# A nanobody against a UDP-glycosyltransferase domain

A glutamate in a target loop stands out at this site, with side chains from all three CDRs of the starting nanobody gathered around it. The target is a UDP-glycosyltransferases domain-containing protein from fabids. All structures and binding effects here are computed, not measured in a laboratory.

Target sequence: MWVACMSSSKKPRWIQWLDKKLEEKCSVLYVAFGSQAEISNEQLQEIGKGLEESMVNFLWVIRKNEWGLPEGFEERVGNRGIVVREWVDQREILMHESVEGFLSHCGWNSVLESICAGVPILAWPMMAEQHLNARMVEEEIKVGLRVETCNGSVRGFVKWEGLRKTVKELMEGEKGREGRKKVMELANMAKNAMQEGGSSWSTLNLLLQETK

Starting nanobody: QVQLVESGGGSVQAGGSLRLSCAASGYILFINKMGWFRQAPGKEREGVAALNLLRLSAYYADSVKGRFTVSLDNAKNTVYLQMNSLKPEDTALYYCAARELYFRGILEPEGLDYWGQGTQVTVSA

Co-folded model of the target and the binder:
Amino acid sequence: MWVACMSSSKKPRWIQWLDKKLEEKCSVLYVAFGSQAEISNEQLQEIGKGLEESMVNFLWVIRKNEWGLPEGFEERVGNRGIVVREWVDQREILMHESVEGFLSHCGWNSVLESICAGVPILAWPMMAEQHLNARMVEEEIKVGLRVETCNGSVRGFVKWEGLRKTVKELMEGEKGREGRKKVMELANMAKNAMQEGGSSWSTLNLLLQETK
Amino acid sequence: QVQLVESGGGSVQAGGSLRLSCAASGYILFINKMGWFRQAPGKEREGVAALNLLRLSAYYADSVKGRFTVSLDNAKNTVYLQMNSLKPEDTALYYCAARELYFRGILEPEGLDYWGQGTQVTVSA
Repeated sequence: MWVACMSSSKKPRWIQWLDKKLEEKCSVLYVAFGSQAEISNEQLQEIGKGLEESMVNFLWVIRKNEWGLPEGFEERVGNRGIVVREWVDQREILMHESVEGFLSHCGWNSVLESICAGVPILAWPMMAEQHLNARMVEEEIKVGLRVETCNGSVRGFVKWEGLRKTVKELMEGEKGREGRKKVMELANMAKNAMQEGGSSWSTLNLLLQETK
Repeated sequence: QVQLVESGGGSVQAGGSLRLSCAASGYILFINKMGWFRQAPGKEREGVAALNLLRLSAYYADSVKGRFTVSLDNAKNTVYLQMNSLKPEDTALYYCAARELYFRGILEPEGLDYWGQGTQVTVSA
């Protein structure tokens, strides 16, 4: 039986939590929307309920000033989820072996970091070029899915039922399995094509910009 | 399609060191995990160390932690197992193995898609 080392005194508590999930052979959904988007309390309620009802394990990064979590949410999810209000090293989380999905606003750096880590994306674009990035993720390179909005609006509100459905499809469904296969292929192609002085991130960025 | 070739086995005295190599060739684009397994005479094959080739996370059996180190030379598509402070109990046939696309069972032999022929390590008292 394999036992990961969990006793580093320098590890953040959420990395220690991920280590435990890996030991338990659980997959984790990483959830983060960047620092610039404001998420209404109503939308936070729906995200929390969607994650709760999906039954997936999750690590959810929330801004310090966002307080609209469902009443009793953290107690009800228990060890299945962790809420983090501290600054996190996103690359460290995405590179953790237990992380198997990323619910993301699809800022370009987040997309590249996820692909380089071999993590499929559930895309939730909120502003600017993120909508184009989300289309690329789902339709062009097929490394993930998009969330379902009310009435199909591009900038629409996301209900917990739609979130639950797409989270489960990413983490457990056939489209998620296909996305994981595609993202791994892209990650390895970027790694194998790396040139002197470059990185997988830089190589992937160039390849994807030429396909746009 | 994928071939794994081990090398670097041999005989050493207890307390000595060896470095095993596993060179991967063929269509390796789908290989994301490689590991080392060993089988002593009369015993079941057991996992020793594993490396995720993309995320670079390494995992070790308790019996070898602190003594063995797994690493990757990406340019040569070669994974190494550095074995230090060897004990007679480390005597075994060592296999390299690889997995496509699956997460489960990092050190479990089931679910591994490709295996090398093995290289013998003998540690004398």

Numbering is sequential along each chain, with no antibody scheme. The glutamate is target E97, met by binder K33, N52, R55, S57, Y59 and F103. Nearby, CDR1 lies against a target helix carrying K181, M184, E185 and N188.

## The loop around target E97

Step 1 makes R55Y in CDR2. The predicted interaction loses much of its strength against the current lead, the starting design. Arginine rests against target M95 and hydrogen-bonds to the backbone of H96, E97, V99 and A117. The variant cannot be placed reliably, so the loss of those bonds is only a possible explanation.

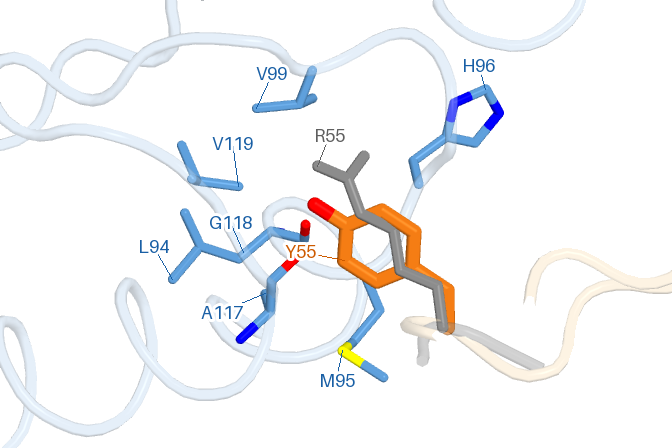
R55Y laid onto the earlier pose, with the old side chain gray, the new one orange and target residues, including M95, H96, V99 and A117, blue. Throughout, dashed lines are the polar contacts of just the one model drawn; the discussion ignores those that don't recur across predictions.

Step 2 makes F103N/I106S in CDR3. Benchmarked against the current lead, the variant ranks far lower for predicted binding. Binder F103 lies against target E97, while binder I106 has no consistent partner. Both become smaller and polar, and the binding geometry turns uncertain. Lost nonpolar surface may matter, but neither substitution can be singled out.

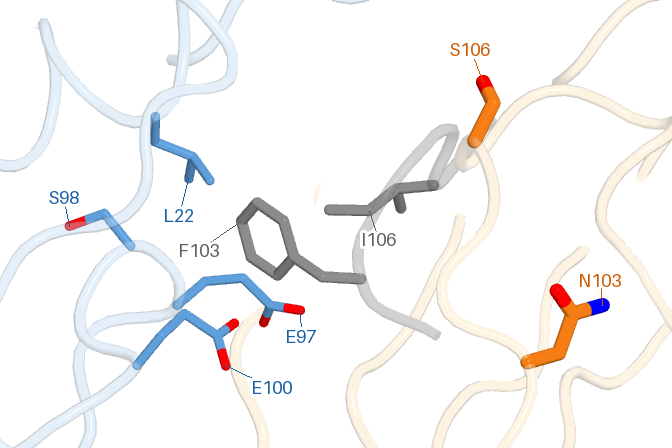
F103N/I106S laid onto the earlier pose beside target L22, E97, S98 and E100.

## The flanks at target N188 and K25

Step 3 makes L29K in CDR1, and predicted binding goes down. Leucine touches target N188 and M189, and its backbone hydrogen-bonds to N188. No dependable pose emerges with lysine, whose charge plausibly suits the methionine surface less well. The starting design remains the current lead.

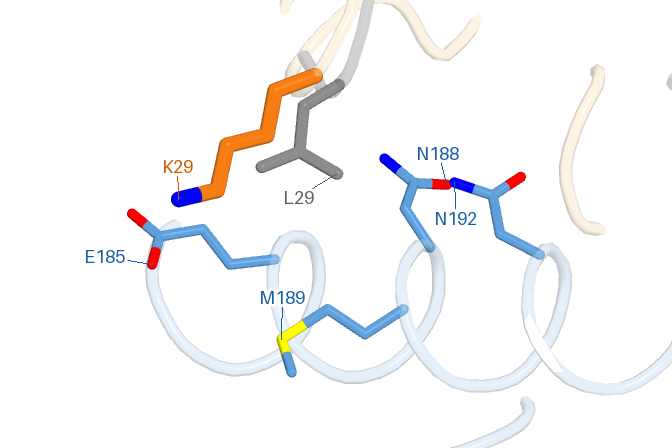
L29K beside target E185, N188, M189 and N192.

Step 4 makes R104I in CDR3, and the computed consequence for complex formation is a gain. Arginine has no steady partner, whereas isoleucine settles against target K25 and C26. A nonpolar group probably suits the hydrocarbon stem of that lysine better than another positive charge does.

Elsewhere, binder Y27 gains a hydrogen bond to target E185. Binder R55 adds a salt bridge to target E97 and trades its backbone partner V99 for M95. Binder L29 and N74 lose their packing against target N188 and K191, respectively. R104I is carried forward.

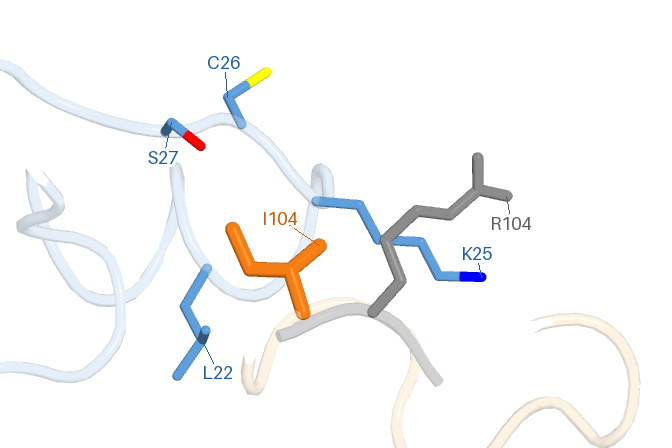
R104I beside target L22, K25, C26 and S27.

## Between target M95, A117 and M184

Step 5 makes R55Q/L56I in CDR2. Versus the current lead, it is predicted to bind far worse. Binder R55 bonds to the backbone of target M95, H96 and A117 and pairs with E97, while binder L56 has no regular contact. Shorter, neutral glutamine probably cannot reproduce that network, though the paired change and an unresolved pose leave the cause open.

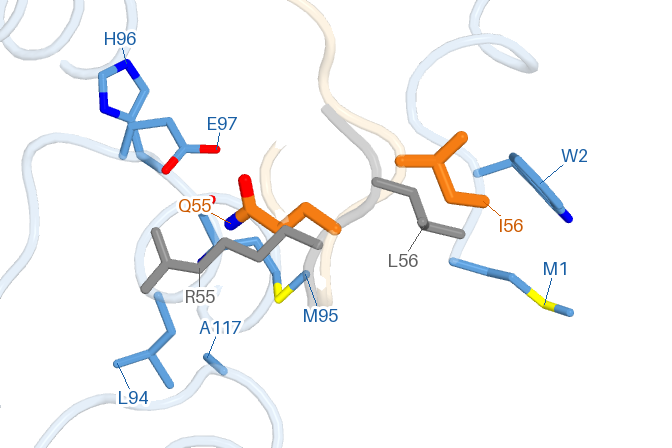
R55Q/L56I laid onto the earlier pose near target W2, M95, H96, E97 and A117.

Step 6 makes L54D/Y59H, also in CDR2. The modelled interaction is much weaker than the current lead's. Binder L54 sits against target A117 and A187, and binder Y59 against target L22 and E97. The variant has no trustworthy placement. Burying a carboxylate between alanines is likely to be costly, and the smaller ring at 59 may contribute.

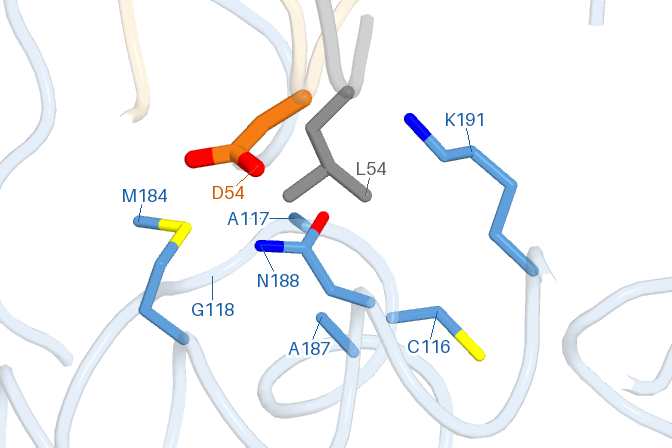
L54D laid onto the earlier pose among target A117, M184, A187 and N188.

Step 7 makes N32S in CDR1, which ranks above the current lead for predicted binding. Serine keeps asparagine's contact with target M184, so the differences lie elsewhere. Binder L29, F103 and I104 pick up target N188, M184 and S98, respectively, while binder R55 loses its salt bridge. The smaller side chain may let neighbouring loops settle closer. N32S joins R104I.

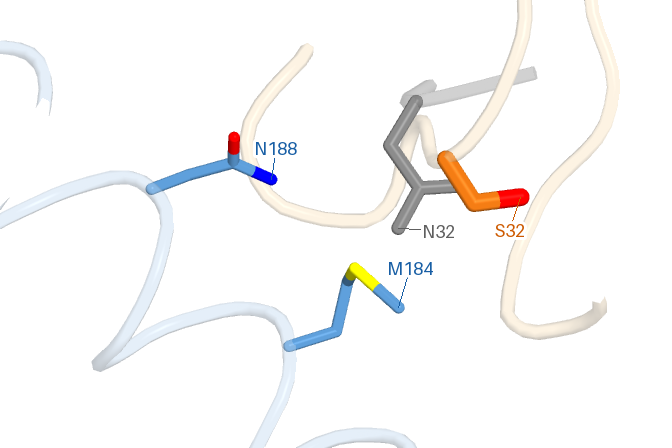
N32S beside target M184 and N188.

Step 8 makes R55G, and expected binding goes sharply down. In the current lead, arginine lies against target M95 and reaches the backbone of H96, V99 and A117. Glycine has no side chain to do either and may loosen CDR2. The variant's pose is uncertain, but this lone substitution suggests that the space needs filling.

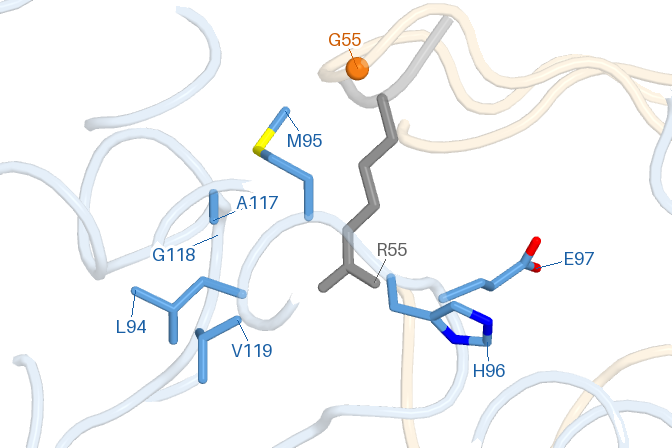
R55G beside target M95, H96, E97 and A117.

Step 9 makes F30T/R55Y across CDR1 and CDR2. The predicted effect on complex formation is a gain. Threonine keeps phenylalanine's contacts with target K181 and E185. Tyrosine replaces the arginine network with hydrogen bonds to the backbone of target L94 and A117, while lying against M95, E97 and A117. Binder Y27 adds packing against target E185, and binder I106 loses a contact with target L22.

R55Y alone fares badly in step 1, so its effect appears to depend on context. F30T, N32S or R104I could each be responsible for the difference. Both new substitutions are carried forward.

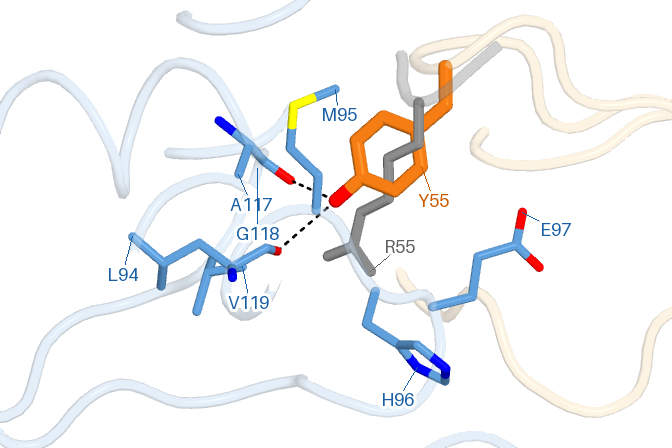
R55Y among target L94, M95, E97 and A117.

## The helix face around target E185

Step 10 makes T30E in CDR1. It is predicted to bind far worse than the current lead. Threonine touches target K181 and E185, and the glutamate variant finds no reliable fit. Since uncharged phenylalanine and threonine are both accommodated here, repulsion from E185 may outweigh any attraction to K181.

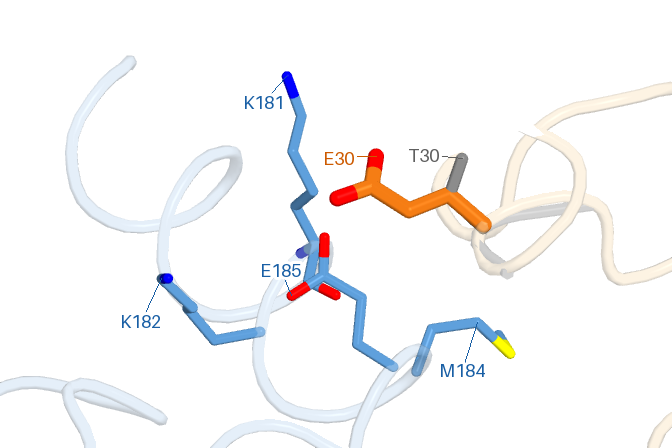
T30E laid onto the earlier pose beside target K181, K182, M184 and E185.

Step 11 makes L29D/T30Q, and the computed interaction loses a great deal of strength against the current lead. Binder L29 covers target E185 and M189 and bonds through its backbone to N188, while binder T30 meets target K181 and E185. The new contacts cannot be assigned. Aspartate would remove nonpolar contact and bring like charges together, but its effect is not separated from the glutamine's.

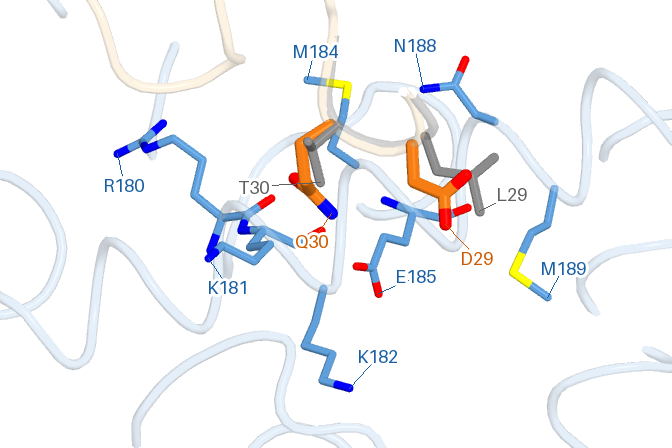
L29D/T30Q laid onto the earlier pose near target K181, E185, N188 and M189.

## Target E100 and the backbone at A117

Step 12 makes Y102F/F103Y in CDR3. Set against the current lead, it ranks far lower for predicted binding. Binder Y102 leans on target R180. Binder F103 touches target E97 and M184 and bonds through its backbone to E100. The pair removes a hydroxyl from one ring and adds one to the next. With no dependable pose, the contacts do not explain so large a loss.

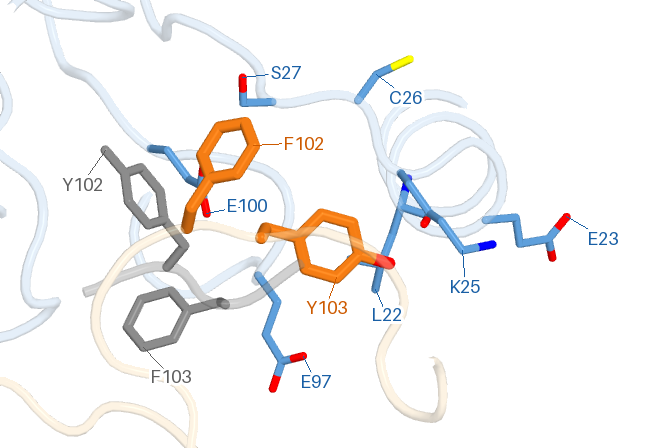
Y102F/F103Y laid onto the earlier pose near target L22, K25, E97 and E100.

Step 13 makes L53V/F103H across CDR2 and CDR3, and predicted binding goes up. Histidine keeps the contact with target E97 and the backbone bond to E100. It gives up M184, but rests against E100 and hydrogen-bonds to the backbone of A117 and G118. Its ring nitrogens offer polar chemistry that phenylalanine lacks.

Valine only grazes target N188 and K191, without the backbone bond that leucine makes to K191. Binder L54 leaves target A117 and gains M184 and N188. The histidine bonds are a plausible source of the gain, although neither substitution is tested alone. Both are carried forward.

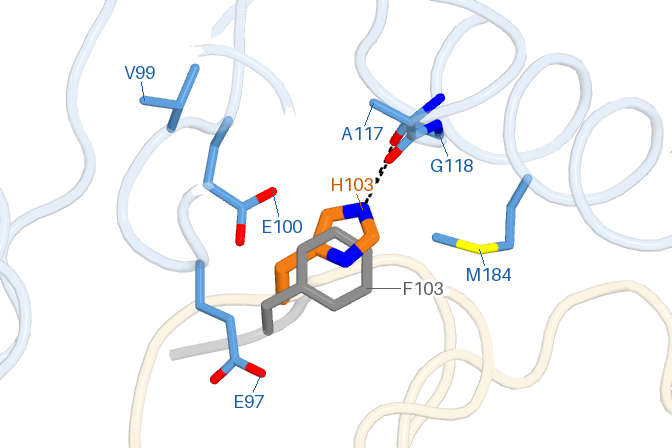
F103H among target E97, E100, A117, G118 and M184.

Step 14 makes Y55F, with essentially no predicted difference in complex formation. Phenylalanine retains the contacts with target M95, E97 and A117 but loses the hydrogen bonds to the L94 and A117 backbone. The ring therefore seems to contribute more than the hydroxyl. The current lead keeps tyrosine.

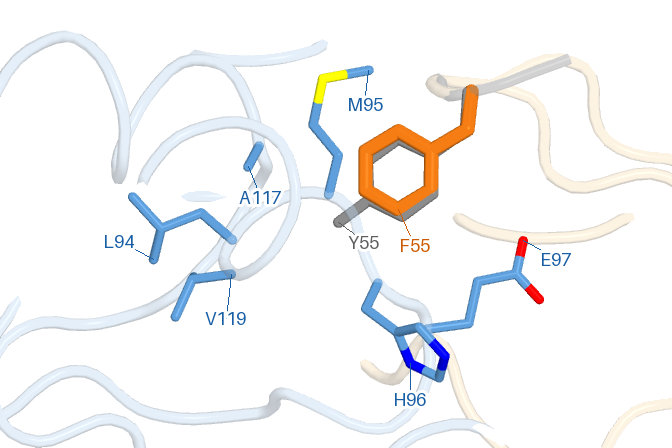
Y55F beside target L94, M95, E97 and A117.

## The target helix from R177 to K191

Step 15 makes L54F/Y55R in CDR2. Versus the current lead, it is expected to bind far worse. Phenylalanine keeps leucine's contacts with target M184, A187 and N188 but loses K191. Arginine bonds to the backbone of target L94, M95 and A117 and touches M95, without tyrosine's packing against E97 and A117.

In CDR1, binder L29, T30 and S32 lose target M189, E185 and M184, respectively. Extra bulk at 54 may lift that loop from the helix, or arginine may suit this background less well than the earlier ones.

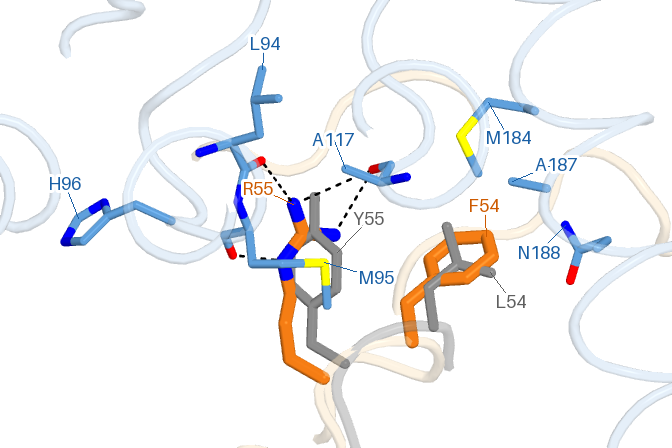
L54F/Y55R near target L94, M95, A117, M184, A187 and N188.

Step 16 makes L101M in CDR3. The predicted interaction keeps about the strength of the current lead. Both side chains lie against target R177, R180 and K181, whose long hydrocarbon stems apparently accept either nonpolar shape. Leucine stays.

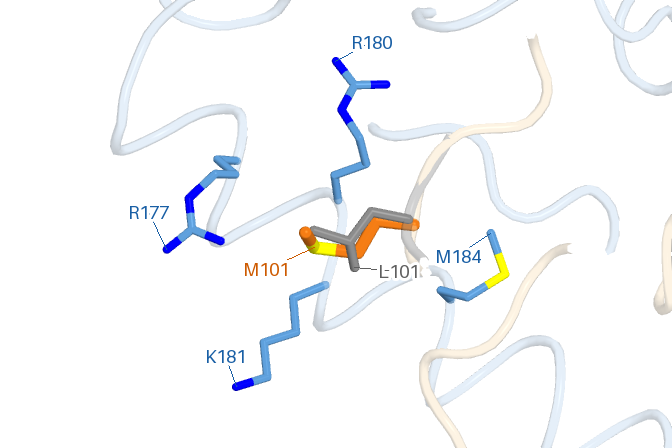
L101M beside target R177, R180, K181 and M184.

## The whole interface

The best design comes from step 13 and carries F30T/N32S/L53V/R55Y/F103H/R104I. It ranks far above the start for predicted binding, and its interface is modelled with confidence.

Final nanobody: QVQLVESGGGSVQAGGSLRLSCAASGYILTISKMGWFRQAPGKEREGVAALNVLYLSAYYADSVKGRFTVSLDNAKNTVYLQMNSLKPEDTALYYCAARELYHIGILEPEGLDYWGQGTQVTVSA

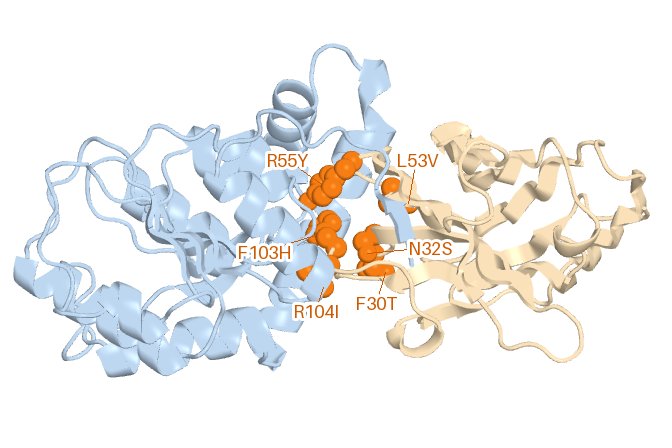
The final complex, with the target pale blue, the binder pale orange and side chains that differ from the start as orange spheres.

The predictions favor a binder that surrounds target E97 with polar groups and covers the neighbouring surfaces with mostly uncharged side chains. Binder K33 supplies the salt bridge to that glutamate, and S57 and Y59 supply hydrogen bonds, though none is varied alone. In the final background, binder position 55 suits an aromatic ring, with or without a hydroxyl. Histidine at 103, favored together with valine at 53, reaches the target backbone at A117 and G118.

Along the target helix, the favored binder has leucines at 29 and 54, small neutral residues at 30 and 32, and leucine or methionine at 101. Beside target K25 and C26, isoleucine at 104 is preferred to arginine. The predictions argue against charge at 29, glutamate at 30 and glycine at 55. On the evidence of paired substitutions only, they also disfavor aspartate or phenylalanine at 54, glutamine at 55, and asparagine or tyrosine at 103.